Reading a Minibinder Interface on Retinol Dehydrogenase 5, One Change at a Time

Target, retinol dehydrogenase 5 from a bird (possibly one domain of it): MWQYFLLVALVWALVWLVRDRQTLPSVKDKHVFITGCDSGFGNLLARRLARRGYRVLAACLTQKGADSLQRGCAGHLRTTLLDVTCSESIRRAAEWVRAEVGEKG
Starting minibinder, 91 residues: HHFHFFLFIHINIRGMSPEEKKELIEEFRETLEEYKEEQNSEEGKEEVIIIEEIIDEIIEVIEENPDADVVQAEVVVDEDGVKIIVQPINN

Predicted complex (target, then binder):
């Protein structure tokens, strides 16, 4: 239960950070964050949005899933590891997103 | 039941034109159709039902909130049930 509250708080913080960088109306500058990207719907969505020019930040549970997604995508896609049941993993993913969005300016 | 399904989607839509939003909506619909074609198991078919509902809510939020900065979907499926939250986010 605490992990769900931390995930919601993390998401809120991410929204604030991404919003500050969104003064240009171009899909090429639009960040998308998607979890569950090892397989299934999250994987498909991440790949399709990346091909459309979105800057996709995809979270995977396993390195194998992250590597597979990265190799199969011909677009702007970056991956990180995320275990939504682990508070430390959530915090590390949040820091990674913050860095990816903030450095792009 | 012991299955767990976690999906979180956060998309910056600030300043997108109506045409760009329509293209995003079409991409969600096409992704759903591709996903449905891949699902052969009972668990996969149950996930399709949930994902279809999420996509319908995402589309509704995009269409009903033209000034939104973000559309965000959060889905948790656990032993307690299904929790779906789709919301616009503004400053």
């Amino acid at each position: 239960m605490w992990q769900y509250f931390l995930l919601v708080a993390l998401v809120w913080a991410l929204v604030w950070l991404v919003r500050d960088r969104q003064t240009l109306p171009s899909v090429k500058d639009k960040h998308v964050f998607i979890t569950g990207c090892d397989s299934g719907f999250g994987n498909l969505l991440a790949r399709r949005l990346a091909r459309r020019g979105y800057r996709v930040l995809a979270a995977c549970l396993t390195q194998k899933g992250a590597d597979s997604l990265q190799r199969g995508c011909a677009g702007h896609l970056r991956t990180t590891l995320l275990d939504v049941t682990c508070s430390e993993s959530i915090r590390r993913a949040a820091e990674w997103v913050r860095a990816e969005v903030g450095e792009k300016g | 039941h012991h299955f767990h399904f976690f999906l979180f989607i956060h998309i910056n839509i600030r300043g997108m034109s109506p045409e760009e939003k329509k293209e995003l909506i079409e991409e969600f619909r096409e992704t759903l159709e591709e996903y449905k074609e891949e699902q052969n198991s009972e668990e996969g078919k149950e996930e399709v039902i949930i994902i279809e509902e999420i996509i319908d809510e995402i589309i509704e939020v995009i269409e009903e909130n033209p000034d939104a900065d973000v559309v965000q979907a959060e889905v948790v499926v656990d032993e307690d049930g299904v929790k779906i939250i789709v919301q616009p986010i503004n400053n």

Retinol dehydrogenase 5 is an enzyme that oxidizes retinol. The stretch of it in play here offers the binder three surfaces. One is a strand, H31 to T35, whose backbone can pair with the binder's first strand. The second is a helix from F41 to R52, greasy at F41, L44, L45 and L49 and positively charged at R48 and R52. The third is the greasy helix near the start of the chain, including W2, F5, V8, W12 and W16, with V97 and V101 close to its far end.

In the starting design, binder strand 1 (F6 to N12) lies along the target strand, while binder helix 1 (E20 to E38) sets acids against R48 and R52 and sets T31 and Y35 against the greasy side of that helix. Binder helix 2 adds I51 and I55 against F41.

Structures and binding outcomes here are all computed predictions, and only experiments could confirm them. Each step below is tested against the parent sequence, meaning the best design so far.

Step 1. What direction does predicted binding take with L7A/F8L/R14M? In the parent sequence, L7 makes light contact with the target's I34, T35, F41 and G42. F8 packs against V11, F33 and T35, and R14 lies against Q22. Prediction: binding deteriorates, by a large margin, so the parent stays. A7 keeps only a faint touch on T35, L8 keeps F33 but loses V11 and T35, and M14 loses Q22. The likely reason is lost greasy surface, though the three changes can't be separated.

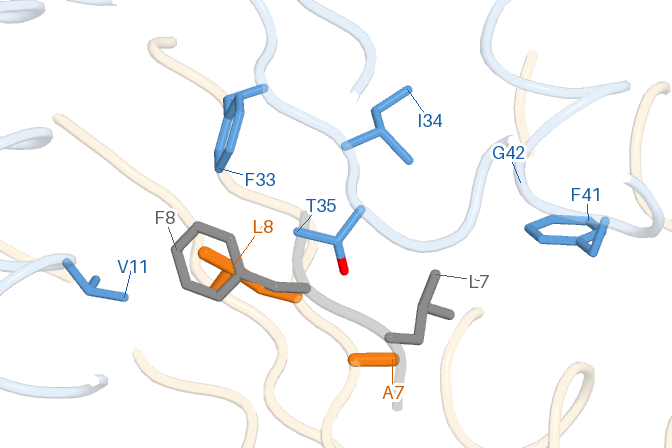
Close-up of L7A and F8L, with the old side chains in gray, the new ones in orange and target residues including V11, F33, T35 and F41 in blue. In every panel, a dashed line is a polar contact in that particular model; the text follows the consensus of the predictions, so the two can differ.

Step 2. Does E27Y/I89W/N91W make the binder stick better to the target? E27 forms salt bridges with the target's R48 and R52 and also packs on L49. I89 rests on V15, and N91 on R19. Prediction: no, it makes binding much worse, and the parent stays. Y27 still lies on L49 and R52 and adds Y54, but it has no charge to offer the two arginines, a plausible cause. W89 and W91 find no steady contact, so they may share the blame.

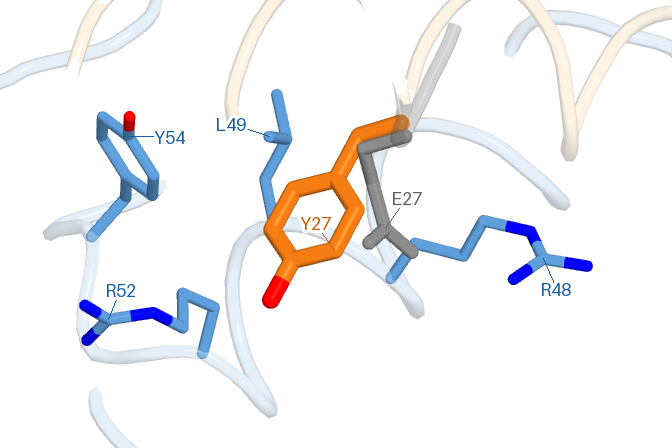
Close-up of E27Y beside the target's R48, L49, R52 and Y54.

Step 3. Does H10Q/I51H weaken or strengthen the binder's grip? H10 pairs with the target's F33 through its backbone, and I51 packs on F41. Prediction: neither; the grip is essentially unchanged, and the parent stays. Q10 keeps the backbone pairing and H51 stays on F41, even though the modelled pose shifts. Backbone pairing doesn't depend on a particular side chain, which probably helps position 10 accept the swap.

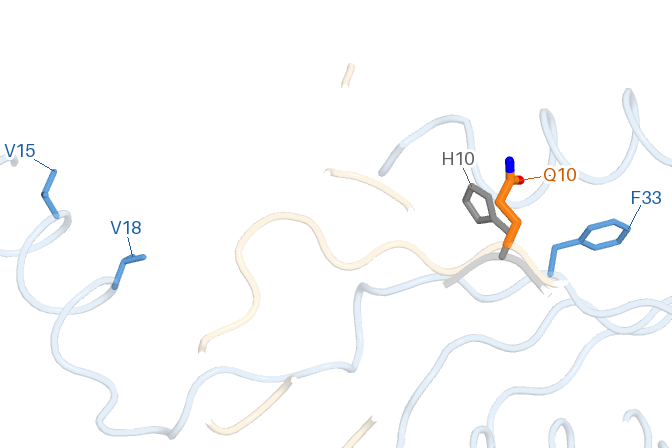
Close-up of H10Q near the target's V15, V18 and F33.

Step 4. Is the binder a weaker one with N12Y/Y35Q? N12 hydrogen-bonds to the target's Q22, touches V18 and K30, and pairs with H31 through its backbone. Y35 covers G40, F41 and L44. Prediction: yes, weaker, and the parent stays. Y12 keeps V18 and the backbone pairing but loses Q22 and K30. Q35 holds only F41, and a smaller, polar side chain is likely a poor cover for that greasy patch. The two effects can't be told apart.

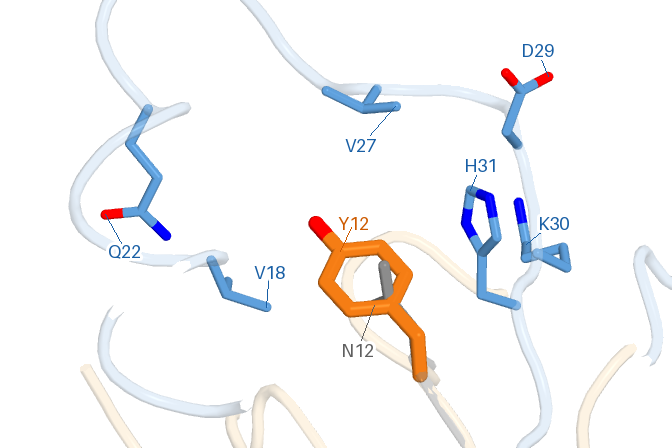
Close-up of N12Y among the target's V18, Q22, K30 and H31.

Step 5. If the L7T/G15Y variant were built, would it beat the parent sequence? L7 still makes only light contact with the target's I34, T35, F41 and G42, and G15 barely reaches P25. Prediction: probably not; they'd be about even, so the parent stays. T7 hydrogen-bonds to T35, and Y15 now rests on V27 and K28. Elsewhere, the binder's I9 loses L45 and its F6 trades V84 for F41. The gains and losses may simply cancel.

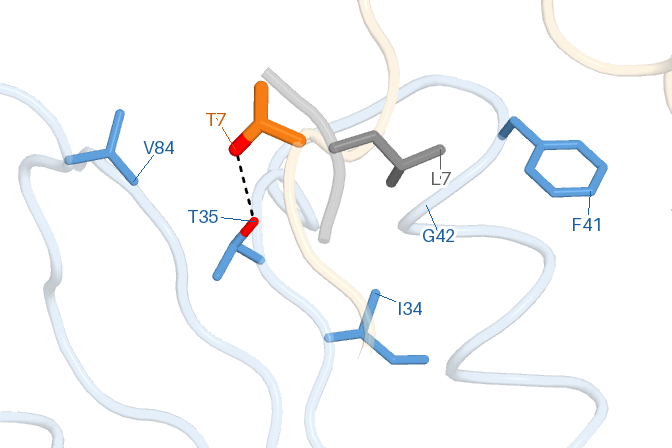
Close-up of L7T near the target's I34, T35, F41, G42 and V84.

Step 6. What is the effect of H10Q/N12F/R29K on predicted affinity? H10 and N12 make the contacts already described, and R29 has no steady contact with the target. Prediction: affinity increases, and this variant becomes the new parent. F12 swings onto the target's W16, H31, V97 and V101 and keeps its backbone pairing with H31, while Q10 gains a hydrogen bond to W12. A greasy ring probably suits this nonpolar pocket better than asparagine. K29 still touches nothing, and H10Q was neutral in step 3 alongside another change, so N12F is the leading candidate, though no variant tests it alone.

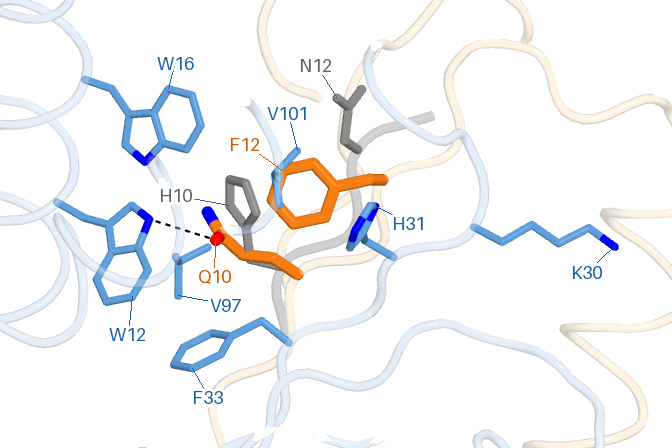
Close-up of H10Q and N12F with the target's W12, W16, H31, F33, V97 and V101.

Step 7. Which way does predicted binding move with E27W/T31E? E27 still bridges the target's R48 and R52, and T31 sits on F41, L44 and L45. Prediction: sharply downward, and the parent stays. The model doesn't settle on a dependable arrangement, so no new contacts can be read. Losing the acid at 27 and placing a charge at 31 against greasy residues are both reasonable suspects.

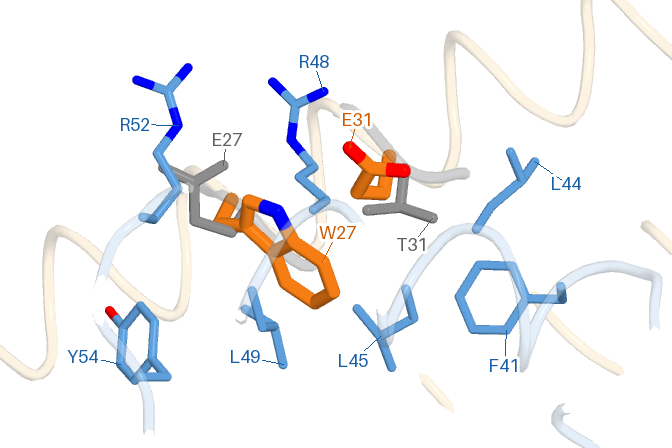
Close-up of E27W and T31E laid onto the earlier design's pose, near the target's F41, L44, R48 and R52.

Step 8. Would I9E/E30R/E79D help the binder hold the target? I9 lightly touches the target's V32, F33, I34 and L45, E30 grazes R48, and E79 touches nothing steadily. Prediction: no, binding becomes far worse, and the parent stays. E9 keeps only a trace of F33, R30 ends up near the like-charged R52, and the pose shifts so that F8 loses its pairing with T35. Charge in the wrong places is the likely theme, but I9E and E30R can't be ranked.

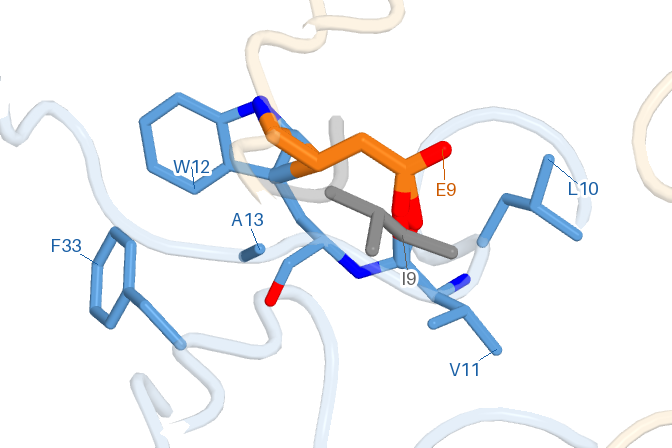
Close-up of I9E, the old binder laid onto the new pose, near the target's L10, V11, W12 and F33.

Step 9. Does L7V/I9R strengthen the grip or loosen it? In the current parent, L7 packs on the target's F41, and I9 has the same light contacts as before. Prediction: it loosens the grip badly, and the parent stays. V7 loses F41. R9 hydrogen-bonds to the backbone of T35, yet F8's own pairing with T35 disappears as the pose shifts. A charged side chain probably sits poorly where isoleucine met greasy neighbors.

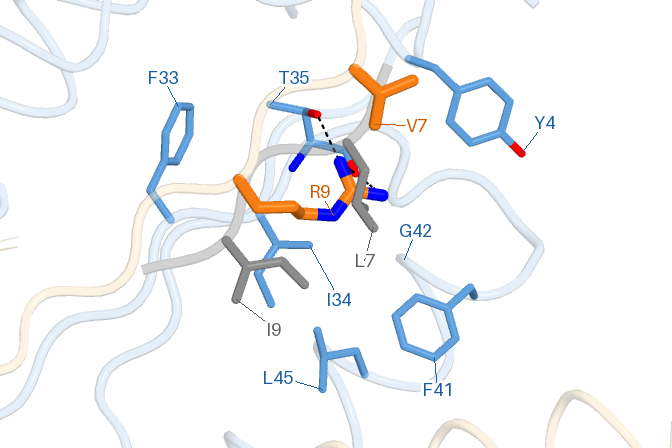
Close-up of L7V and I9R near the target's F33, I34, T35, F41 and L45.

Step 10. Is E27D/K83V a weaker binder than the parent sequence? E27 has its two salt bridges, and K83 lies over the target's W2 and F5. Prediction: no, binding is about unchanged, so the parent stays. D27 keeps the salt bridge to R52 and still packs on R48 and L49, while V83 settles on M1 and F5. Aspartate carries the same negative charge, which may be why position 27 accepts it.

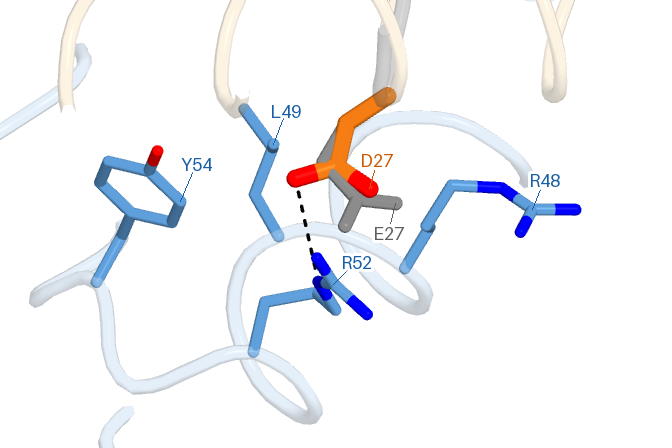
Close-up of E27D with the target's R48, L49, R52 and Y54.

Step 11. Were I51F/V76Y/I85W built, would it outdo the parent sequence? I51 packs on the target's F41, while V76 and I85 both rest on F5. Prediction: probably not; the two would be about even, and the parent stays. F51 and W85 keep their partners. Y76 adds M1, W2 and Y4, plus a hydrogen bond to the backbone of M1. The contacts don't explain why this extra coverage brings no predicted gain.

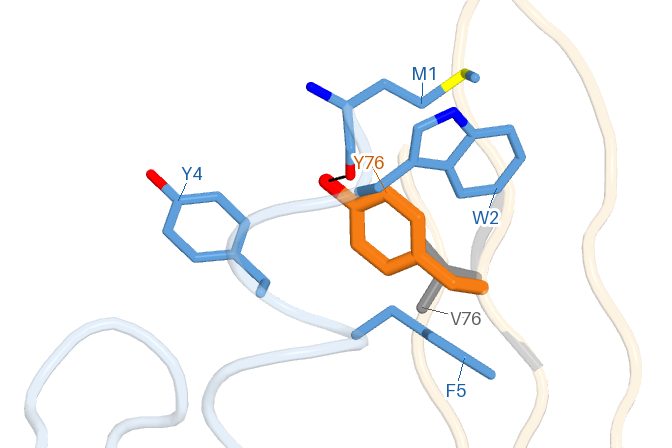
Close-up of V76Y with the target's M1, W2, Y4 and F5.

Step 12. How does Q10L/L32Y affect predicted affinity? Q10 hydrogen-bonds to the target's W12 and pairs with F33 through its backbone, and L32 grazes F41. Prediction: no discernible effect, so the parent stays. L10 gives up W12 but packs on L14 and F33 and keeps the backbone pairing, while Y32 still grazes F41. New greasy contact may make up for the lost hydrogen bond.

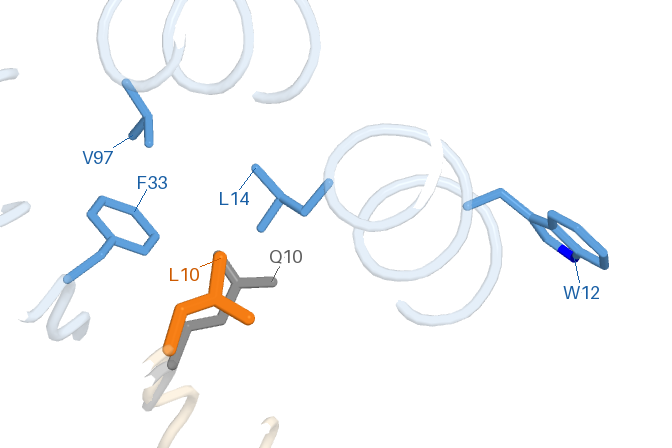
Close-up of Q10L with the target's W12, L14, F33 and V97.

Step 13. In which direction does E20P/E34R/I51V push predicted binding? E20 forms a salt bridge with the target's K30, E34 forms one with R48 and also packs on L44, and I51 lies on F41. Prediction: downward, and the parent stays. P20 only brushes Y54, R34 keeps L44 but not the bridge, and V51 holds F41. Two lost salt bridges are the likely cause, with their shares unknown.

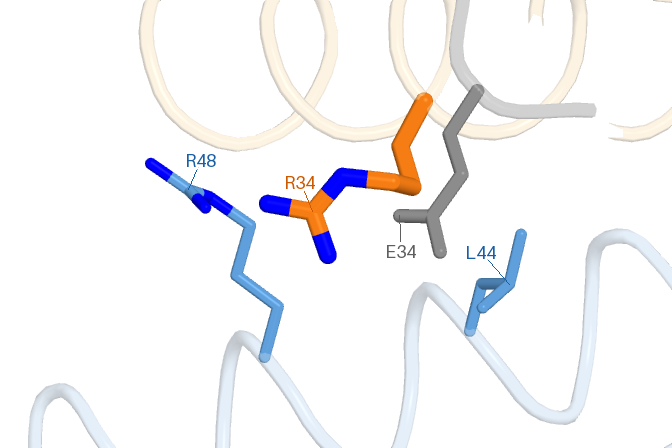
Close-up of E34R beside the target's L44 and R48.

Step 14. Does the binder hold on better with I9A/R14Y/E38L? I9 has its light contacts with the target's V32, F33, I34 and L45, R14 has none that are steady, and E38 grazes L44. Prediction: no, it holds far less well, and the parent stays. A9 keeps only faint touches on F33 and I34, Y14 finds nothing, L38 loses L44, and the pose shifts. Trimming isoleucine to alanine may contribute, but these small contact losses don't fully explain so large a drop.

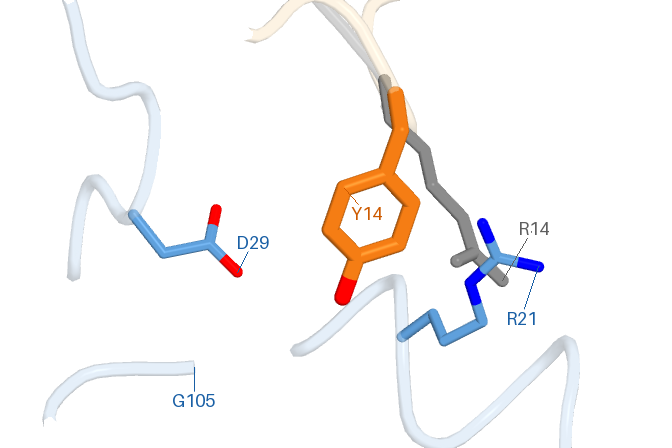
Close-up of R14Y near the target's R21, D29 and G105.

Step 15. Is the grip weaker or stronger with L7Q/I54W? L7 packs on the target's F41, and I54, on binder helix 2, has no steady contact. Prediction: stronger, and this variant becomes the new parent. Q7 hydrogen-bonds to the backbone of T35, while W54 reaches F41. Binder residues I9 and I55 also gain contact, with I34 and F41. A large aromatic covering F41 and a polar group meeting the strand are both plausible contributors, and nothing here separates them.

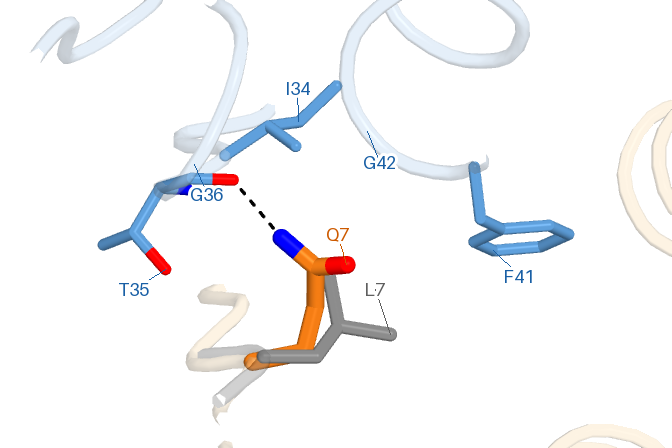
Close-up of L7Q with the target's I34, T35, G36, F41 and G42.

Step 16. Does M16A/E74D/V82L make this a weaker binder? M16 packs on the target's K30, E74 on F5, and V82 grazes W2. Prediction: yes, much weaker, and the parent stays. A16 barely meets K30, while D74 and L82 lose their contacts. The pose shifts too, costing Q7 its hydrogen bond to T35 and F8 its pairing there. All three new side chains reach less of the target, so the loss can't be pinned on one.

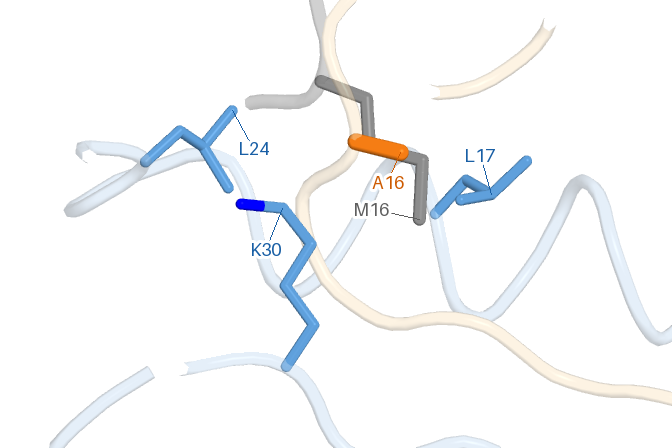
Close-up of M16A, the old binder laid onto the new pose, near the target's L17, L24 and K30.

Step 17. Would a binder carrying L32V/I51Y/V76Q be expected to beat the parent sequence? L32 grazes the target's F41, I51 packs on it, and V76 rests on M1. Prediction: probably not; they'd be level, and the parent stays. V32 and Y51 both pack on F41, while Q76 loses M1. Steady cover over F41 may offset that loss at the edge.

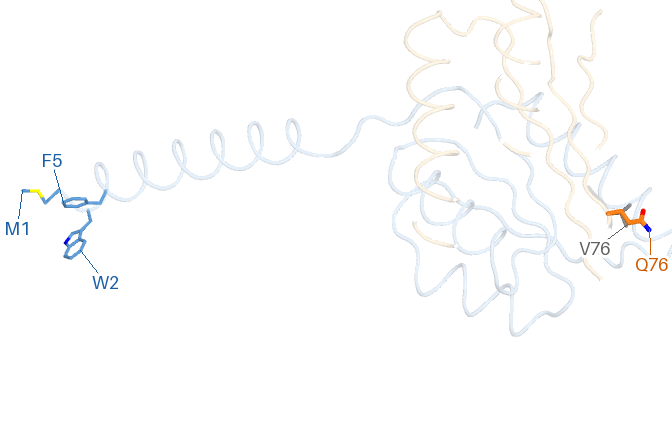
Close-up of V76Q near the target's M1, W2 and F5.

Step 18. What does E30S/Y35F/D80Y do to predicted affinity? E30 packs on the target's R48, Y35 covers G40, F41 and L44, and D80 rests on W2. Prediction: no clear effect, so the parent stays. S30 still meets R48, and F35 keeps all three of its partners, while Y80 loses W2. The aromatic ring at 35, which both versions have, probably matters more than the hydroxyl.

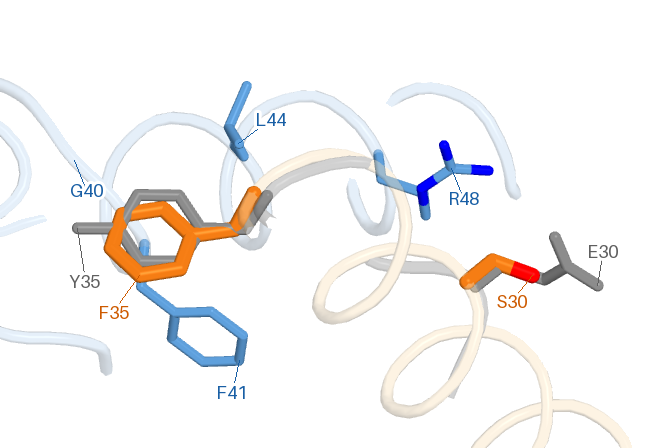
Close-up of E30S and Y35F with the target's G40, F41, L44 and R48.

The best design is therefore the one from step 15, which carries L7Q, H10Q, N12F, R29K and I54W and is predicted to bind better than the starting design: HHFHFFQFIQIFIRGMSPEEKKELIEEFKETLEEYKEEQNSEEGKEEVIIIEEWIDEIIEVIEENPDADVVQAEVVVDEDGVKIIVQPINN

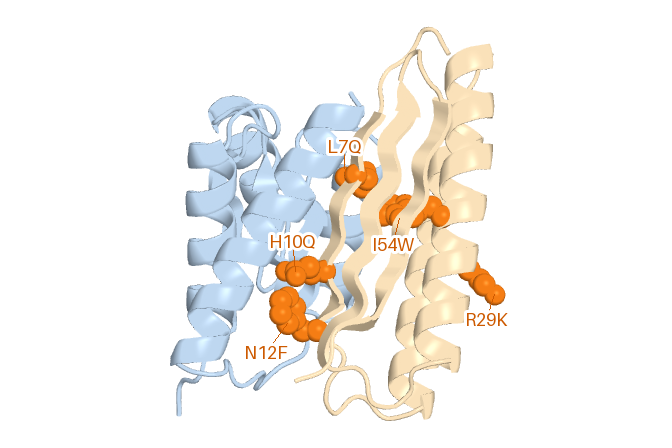
The whole final complex, target in pale blue and binder in pale orange, with the side chains that differ from the start shown as orange spheres.

What does this target want from a binder? Along strand 1, the predictions favor keeping the backbone pairing with H31, F33 and T35 and choosing side chains to suit each neighbor. Position 12 appears to want a nonpolar aromatic: phenylalanine reaches W16, V97 and V101, while tyrosine, tested with another change, did not. Position 9 is best left as isoleucine, since glutamate, arginine and alanine each appeared in a much weaker variant, always with company. Position 8 is best kept as phenylalanine, on thinner evidence. Position 7 is subtler: threonine held level and glutamine came with a gain, both hydrogen-bonding to T35, whereas alanine and valine appeared in poor variants. Position 10 tolerates histidine, glutamine or leucine.

On helix 1, position 27 should carry an acid for R48 and R52. Aspartate serves about as well as glutamate, while tyrosine and tryptophan came with large losses. Acids at 20 and 34 look worth keeping, and position 35 favors an aromatic over glutamine. On helix 2, what counts is covering F41. Position 51 accepts several side chains that do so, and tryptophan at 54 adds to the cover.

The things to avoid are positive charge facing R48 and R52, charge at position 9, and shrinking several contact residues at once. Around M1, W2 and F5, extra contact at position 76 brought no predicted gain, so effort is better spent on the strand and on F41.